The target is single-stranded DNA-binding protein from Actinomycetes.

Target sequence: MAGETVITIAGNLVDDPELRFTPAGAAVARFRVASTPRTFDRQTNEWRDGEPLFLNCSAWRRLAENTAESLTRGTRVIVTGRLKQRTYDDREGNKRTAYELDAEEIGPSLKSATATVTKNGRNNAQQPTHEPATDPWANSLQQPQYAAEPPF

Starting minibinder sequence: SGLSLEELERIAFEEYVAERMRRMTALAAAGGSPEELERLDARLWEQFFDRLREIAPEYYAANQ

Here is the predicted structure of the unmutated complex.
Amino acid sequence: MAGETVITIAGNLVDDPELRFTPAGAAVARFRVASTPRTFDRQTNEWRDGEPLFLNCSAWRRLAENTAESLTRGTRVIVTGRLKQRTYDDREGNKRTAYELDAEEIGPSLKSATATVTKNGRNNAQQPTHEPATDPWANSLQQPQYAAEPPF
Amino acid sequence: SGLSLEELERIAFEEYVAERMRRMTALAAAGGSPEELERLDARLWEQFFDRLREIAPEYYAANQ
């Protein structure tokens, strides 16, 4: 709570998030993000992949459920959360440090993908809506429609 | 009284994270194959839930 370090990481999910529910009824999901920086190599005048950073992340409650339902292996994501450090002794007695990210916000990156957003809700059983099968976009080479109807 | 059940579960999760890192790093350093690492990872995840199943009865017994 106080004094926590908040970071943001962007990268790709290594595997599908794993979702489980605790006996108290809390959802928990775990996933790992691979963040691969790119650096400019001045000798070749090309961008190159650097060493990937892998970060274990967890999410809880509704965020966990939405993450597991929405995001899959390979999806590029943006995760903001509290970075937690753990220290342990390895087999040789040397101290090692590991990090994990307690996620606060997670979203798909739209850098190279699109997304459809559905609000969380208890679906009211009132009405499903039927959509017409007609596709009004069948001939869309007309000049820019967006110029004619700006949002008010 | 003390911590709620969910708070105890969060503490157990933090312990699981530390143990997972310790065990996975040790197996990798000992030359564990990707398949062995995956099996250990899955086993530790399941052990975390086994621990949670022990905590809930202890909590309810202590708070009767």
């Amino acid at each position: 709570m106080a004094g926590e370090t908040v970071i943001t990481i962007a990268g790709n999910l290594v595997d599908d998030p794993e979702l489980r529910f605790t006996p108290a009824g809390a959802a928990v999901a775990r996933f790992r993000v691979a963040s691969t920086p790119r650096t400019f190599d001045r000798q070749t005048n090309e961008w190159r992949d650097g060493e990937p950073l892998f970060l274990n992340c967890s999410a809880w409650r509704r965020l966990a459920e939405n993450t597991a339902e929405s995001l899959t292996r390979g999806t590029r994501v943006i995760v903001t959360g509290r970075l937690k450090q753990r220290t342990y002794d390895d087999r040789e007695g040397n101290k090692r440090t590991a990090y994990e990210l307690d996620a606060e916000e997670i979203g798909p990156s739209l850098k190279s993908a699109t997304a459809t957003v559905t609000k969380n809700g208890r679906n009211n059983a009132q009405q499903p809506t039927h959509e017409p099968a007609t596709d009004p976009w069948a001939n869309s080479l007309q000049q820019p429609q967006y110029a004619a109807e700006p949002p008010f | 009284s003390g911590l709620s059940l969910e708070e105890l579960e969060r503490i157990a999760f933090e312990e699981y994270v530390a143990e997972r890192m310790r065990r996975m790093t040790a197996l990798a350093a000992a030359g564990g194959s990707p398949e062995e690492l995956e099996r250990l990872d899955a086993r530790l995840w399941e052990q975390f839930f086994d621990r949670l199943r022990e905590i809930a009865p202890e909590y309810y017994a202590a708070n009767q």

All structures and binding changes described here are computed predictions, and none has been checked by measurement.

Binder Arg20, in the first helix, lies near the similarly charged target residues Arg30 and Arg32. How would you rate Arg20Lys as a change to binding?

Neutral, by prediction. The lysine is still near target Arg30 but no longer near Arg32, and binder Met21 loses touch with target Tyr88. The positive charge remains, so any relief from repulsion may be small. The starting design stays as the parent, the best design so far and the basis of the next mutant.

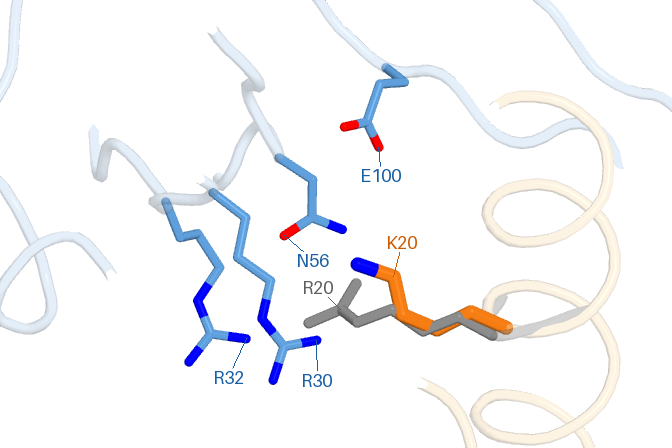
Arg20Lys beside target Arg30, Arg32, Asn56 and Glu100, with the old side chain in gray, the new one in orange and target residues in blue. Throughout, dashed lines are the polar contacts of just the one model drawn; the text follows the consensus of the predictions, so the two can differ.

Binder Glu9, in the first helix, touches target Thr22 and Ala24, hydrogen bonding to the threonine and to the alanine's backbone. How does the Glu9His mutant bind compared with the parent?

It is predicted to bind far more weakly and is discarded. No reliable placement on the target emerges, so there are no new contacts to examine. Histidine may fit poorly here, but this does not show that the hydrogen bonds are essential.

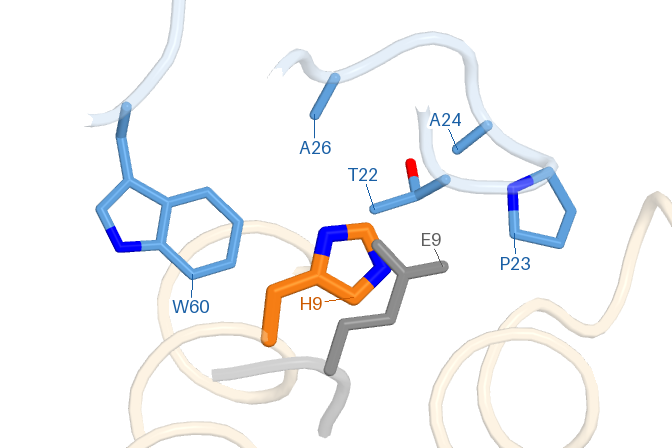
Glu9His with target Thr22, Pro23, Ala24, Ala26 and Trp60.

In the second helix, binder Trp45 hydrogen bonds to target Glu18 and lies against target Arg20 and Arg30. Is Trp45Ala a gain, a loss or a wash?

A large predicted loss, so tryptophan stays. The mutant's position on the target is uncertain. An indole ring offers both a broad face for arginines and a hydrogen bond donor, and alanine probably suffers from supplying neither.

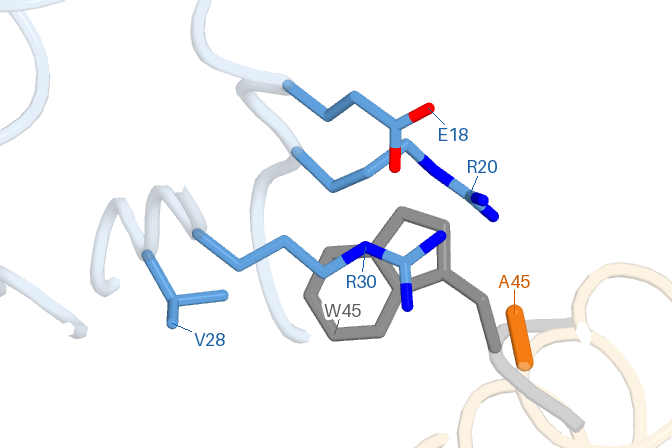
Trp45Ala laid onto the parent's pose, with target Glu18, Arg20, Val28 and Arg30.

Binder Arg20 still faces the positive charges of target Arg30 and Arg32. Could Arg20Trp give a tighter hold?

No, the predicted hold is much looser, and the parent is unchanged. The complex cannot be modelled with confidence. Removing a like charge is evidently not enough, perhaps because a bulky, rigid ring cannot fit where a flexible chain did.

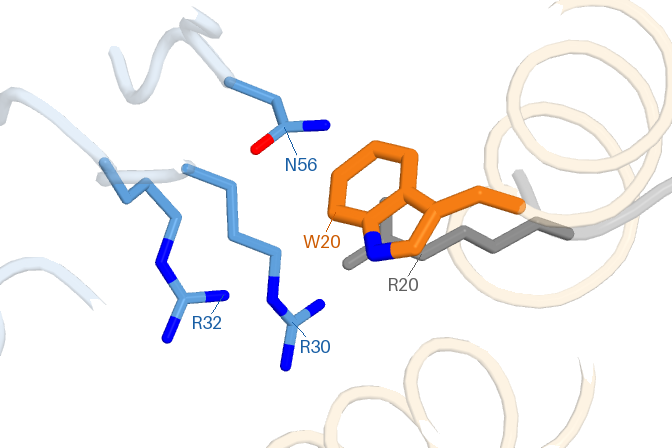
Arg20Trp with target Arg30, Arg32 and Asn56.

Binder Met21, in the first helix, rests against target Tyr88 and Ala98. What happens to binding with Met21Asp?

Predicted binding stays about level, and the replacement is not adopted. Aspartate keeps both contacts and adds a hydrogen bond to Tyr88. Elsewhere, binder Glu9 trades target Ala24 for Trp60, binder Phe13 trades target Val28 for Glu100, and binder Arg20 reaches target Asn56. These gains and losses may cancel.

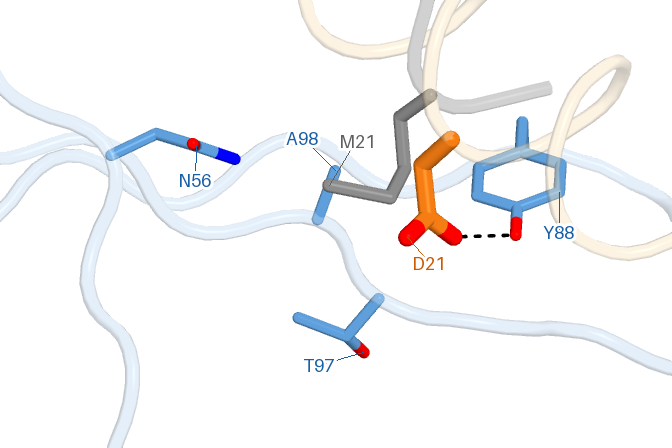
Met21Asp with target Asn56, Tyr88, Thr97 and Ala98.

Binder Ala18, in the first helix, touches target Arg86. Would you expect Ala18Val to destabilise the complex?

No, the complex is predicted to be more stable, and this mutant becomes the parent. Valine keeps the contact with Arg86 and also reaches target Tyr88. Its compact, branched side chain probably fills spare room beside these strand residues without crowding them.

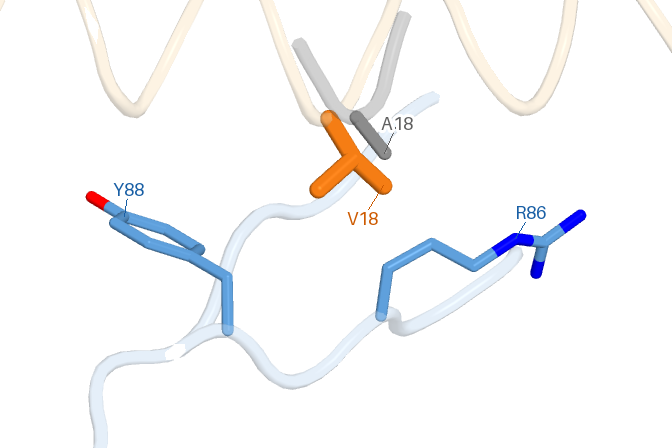
Ala18Val with target Arg86 and Tyr88.

In the parent carrying Val18, binder Met21 still rests against target Tyr88 and Ala98. How would you rate Met21Asp on this background?

Beneficial, by prediction, and the parent becomes Ala18Val+Met21Asp. Aspartate keeps both contacts and hydrogen bonds to Tyr88, while backbone hydrogen bonds now also link Tyr88 with binder Asp21 and Arg22. Binder Phe13 and Arg20 again reach target Glu100 and Asn56, respectively, without the earlier losses. Since the same replacement was neutral alongside Ala18, valine may help seat Tyr88 for these bonds.

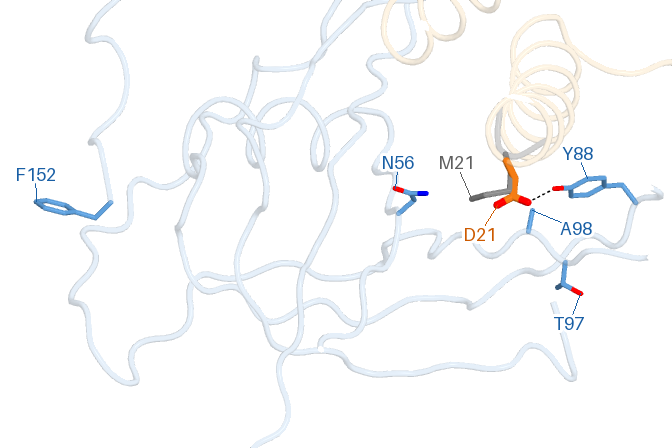
Met21Asp with target Asn56, Tyr88, Thr97, Ala98 and Phe152.

Binder Arg10, in the first helix, leans on target Trp60, near the like charge of target Arg61. How does the Arg10Tyr mutant compare with the parent?

Its predicted binding is weaker, so arginine stays. Tyrosine keeps the Trp60 contact and hydrogen bonds to target Lys84 and Asp102, while binder Glu6 parts from target Ala26. These contacts do not readily explain the decline. One possibility is that a positive charge against the tryptophan ring is worth more than the new bonds.

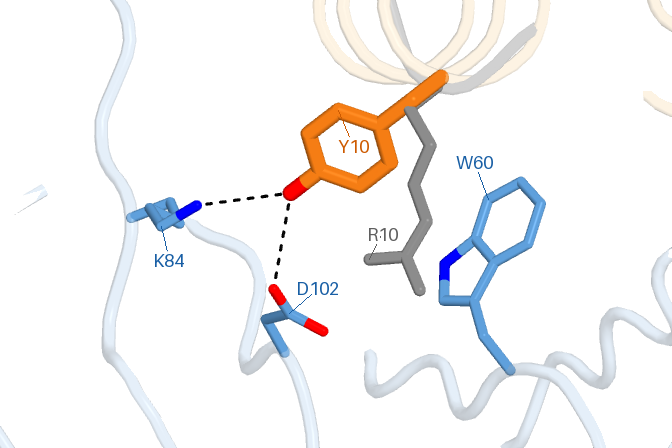
Arg10Tyr with target Trp60, Lys84 and Asp102.

Binder Phe13, midway along the first helix, sits against target Ser58, Trp60 and Glu100. Is Phe13His a gain, a loss or a wash?

A predicted loss, and the mutant is dropped. Histidine keeps Trp60 and Glu100 but loses Ser58. Binder Glu6 and Glu9 let go of target Ala26 and Ala24, respectively, although binder Arg53 meets target Pro23. The smaller, more polar ring probably covers this patch less well.

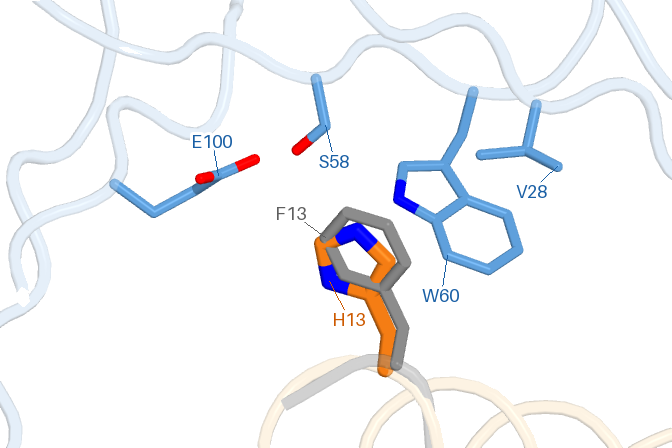
Phe13His with target Val28, Ser58, Trp60 and Glu100.

Next along the helix, binder Glu14 forms salt bridges with target Lys84 and Arg86. Could Glu14Gln tighten the hold?

No, the computed hold is looser, and glutamate stays. Glutamine touches Lys84 but makes neither salt bridge. The binder also loses contacts at target Ala24 and Ala26 and gains others at Val28 and Trp60. As the two side chains are nearly the same size, the missing charge is the likely cause.

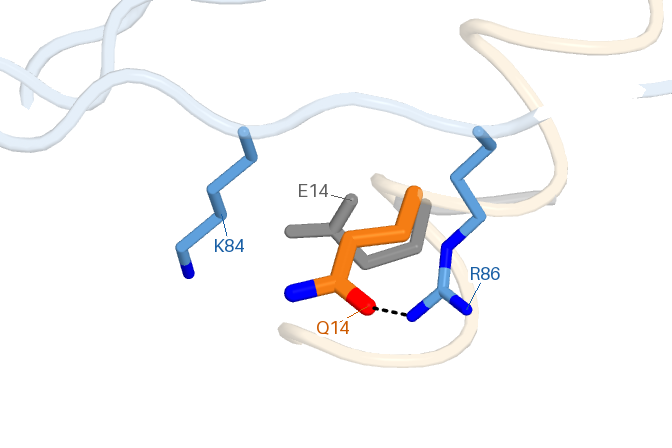
Glu14Gln with target Lys84 and Arg86.

Binder Arg20 now touches target Asn56 and remains near target Arg30. What happens to binding when this parent takes on Arg20Lys?

Predicted binding deteriorates sharply, and the replacement is rejected. There is no dependable bound structure to explain why. The same replacement was neutral in the starting design, so the present parent may rely more on arginine's reach toward Asn56. Even a conservative change can depend on its neighbours.

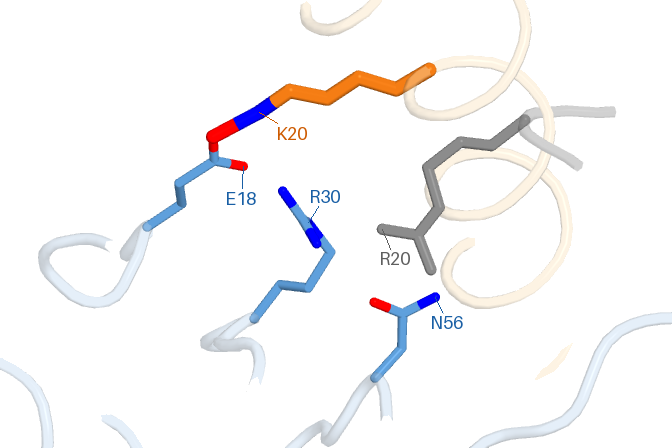
Arg20Lys with target Glu18, Arg30 and Asn56.

Binder Glu35, in the second helix, has no consistent partner on the target. Would you expect Glu35Ala to destabilise the complex?

No, predicted stability is about the same, and the parent is retained. Alanine finds no lasting partner either, so this position probably lies too far from the interface to matter much.

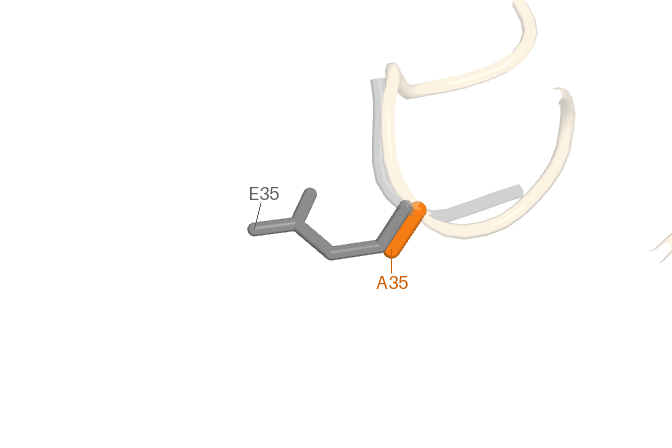
Glu35Ala, with no target residue near enough to be drawn.

Binder Leu52, late in the second helix, nestles against target Thr22 and Pro23. How would you rate Leu52Ile?

Very harmful, by prediction, so leucine stays. Isoleucine touches the same two residues, but binder Glu6 loses target Ala26, and the backbone hydrogen bond between binder Asp21 and target Tyr88 disappears. The local contacts do not explain so large a drop. Branching closer to the backbone might alter how the helices sit.

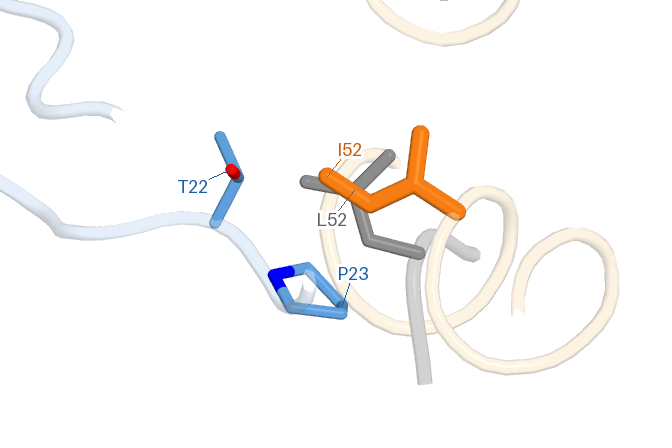
Leu52Ile with target Thr22 and Pro23.

Binder Arg22, in the first helix, lies against target Tyr88 and shares a backbone hydrogen bond with it. How does the Arg22Met mutant bind relative to the parent?

It is predicted to bind far more weakly and is set aside. Methionine still touches Tyr88, but the hydrogen bond is gone and the binder shifts. The early part of its first helix loses interactions with target Thr22, Ala24 and Ala26 and gains others with Trp60 and Arg61. Arginine may help maintain the alignment that the backbone bond requires.

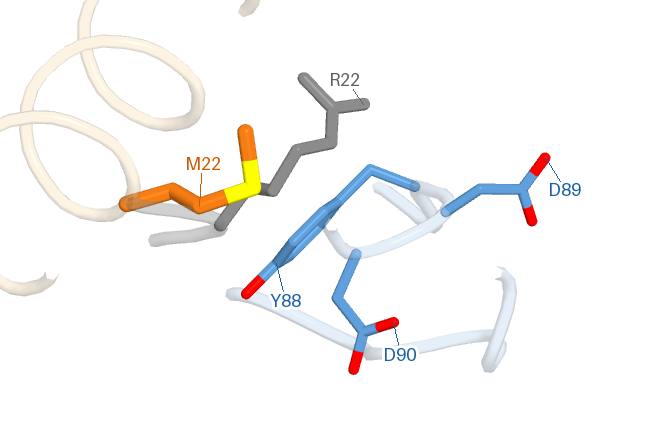
Arg22Met with target Tyr88, Asp89 and Asp90.

The parent's Arg22 thus keeps its contact and backbone hydrogen bond with target Tyr88. Is Arg22Phe a gain, a loss or a wash?

A predicted loss, and arginine again stays. Phenylalanine touches target Tyr88, Asp90 and Arg91 but lacks the backbone bond. Its wider contact may explain why it fares less badly than methionine, yet neither hydrophobic residue makes up for arginine.

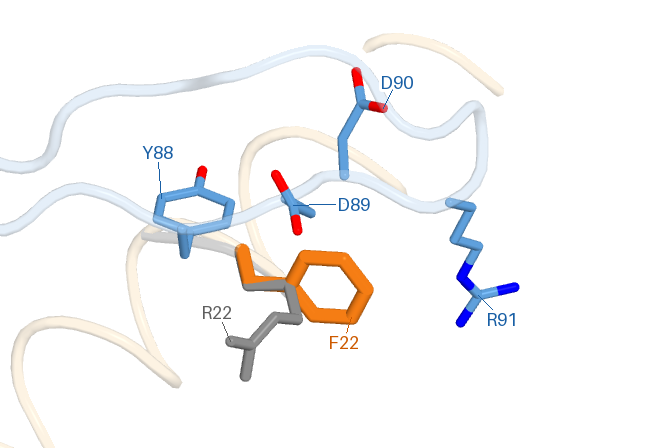
Arg22Phe with target Tyr88, Asp89, Asp90 and Arg91.

Binder Glu9 still touches target Thr22 and Ala24 and hydrogen bonds to both. Could Glu9Phe give a tighter hold?

No, the predicted hold stays similar, and the parent stands. Phenylalanine gives up the hydrogen bonds and lies against target Thr22, Pro23 and Trp60, while binder Leu5 and Glu6 lose target Ala24 and Ala26, respectively. Nonpolar contact seems to compensate, which the more polar histidine may have been unable to do in the starting design.

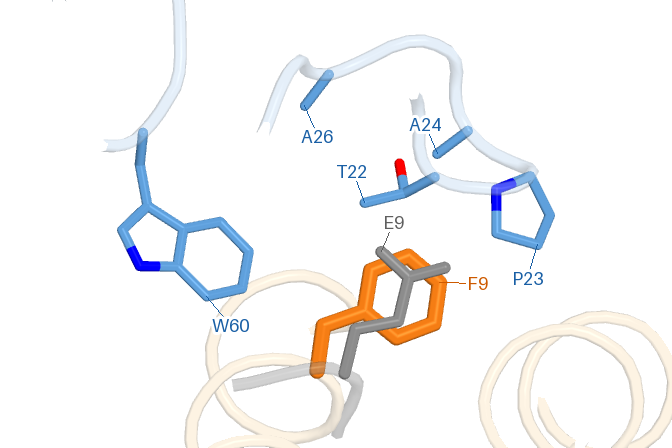
Glu9Phe with target Thr22, Pro23, Ala24, Ala26 and Trp60.

Binder Phe49, within the second helix, covers target Arg20 and Val28. What happens to binding with Phe49Pro?

Predicted binding deteriorates greatly, and the mutant is discarded. Proline touches only target Pro23, and the first helix exchanges contacts at target Ala24 and Ala26 for others at Trp60 and Arg61. Proline removes the aromatic surface and cannot donate a helical backbone hydrogen bond, so both lost packing and a distorted helix are plausible causes.

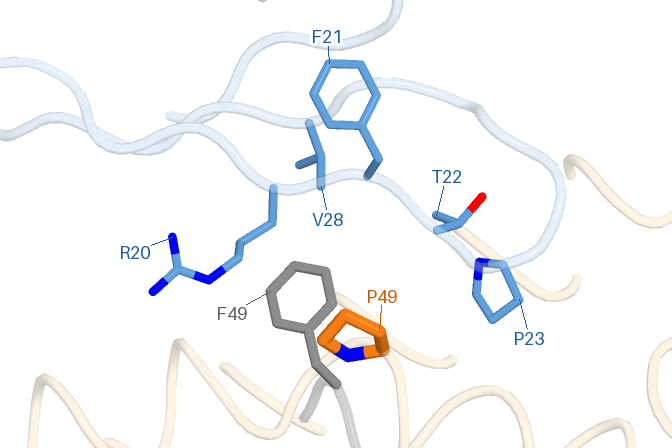
Phe49Pro with target Arg20, Phe21, Thr22, Pro23 and Val28.

Binder Val18 touches target Arg86 and Tyr88. Would you expect Val18Trp to destabilise the complex?

Yes, the complex is predicted to be much less stable, so valine stays. Tryptophan keeps Arg86 but leaves Tyr88 for target Ala98, Tyr99 and Glu100. The binder moves, losing contacts at target Thr22, Ala24 and Ala26 while gaining some at Val28, Trp60 and Arg61. The site appears to have room for more than alanine but not for tryptophan.

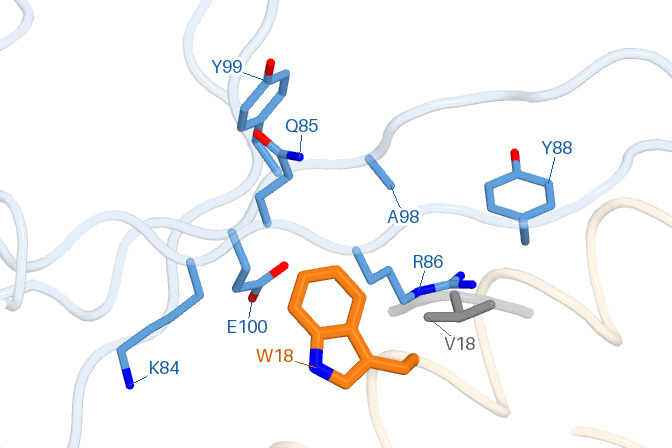
Val18Trp with target Arg86, Tyr88, Ala98, Tyr99, Glu100 and their neighbours.

The best design overall is Ala18Val+Met21Asp, which has a confidently modelled interface and is predicted to bind far better than the starting design.

Its sequence: SGLSLEELERIAFEEYVVERDRRMTALAAAGGSPEELERLDARLWEQFFDRLREIAPEYYAANQ

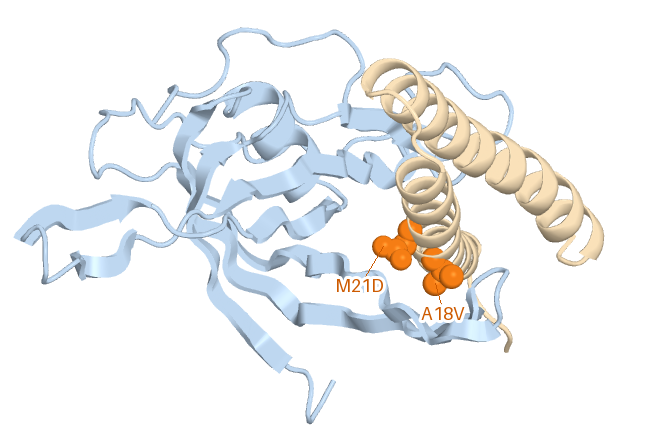
The whole final complex, with the target in pale blue, the binder in pale orange and the side chains changed by Ala18Val+Met21Asp as orange spheres.

The predictions favor a binder that engages target Tyr88 through a compact hydrophobic valine at position 18, an aspartate at 21 that helps once the valine is present, and an arginine at 22. Along the same helix, they favor Arg10 and Phe13 against target Trp60, a negative charge at 14 for target Lys84 and Arg86, and arginine at 20 beside target Asn56. Binder position 9 accepts either glutamate's hydrogen bonds or phenylalanine's nonpolar contact. In the second helix, they favor the aromatic Trp45 and Phe49 over target Arg20 and Val28, and Leu52 against target Thr22 and Pro23, while position 35 seems to matter little.

The changes they disfavor in the binder are tryptophan at 18 or 20, histidine at 9 or 13, tyrosine at 10, a neutral amide at 14, hydrophobic residues at 22, alanine at 45 and proline at 49. Close resemblance is no guarantee either, since lysine at 20 and isoleucine at 52 are each predicted to weaken the best design severely.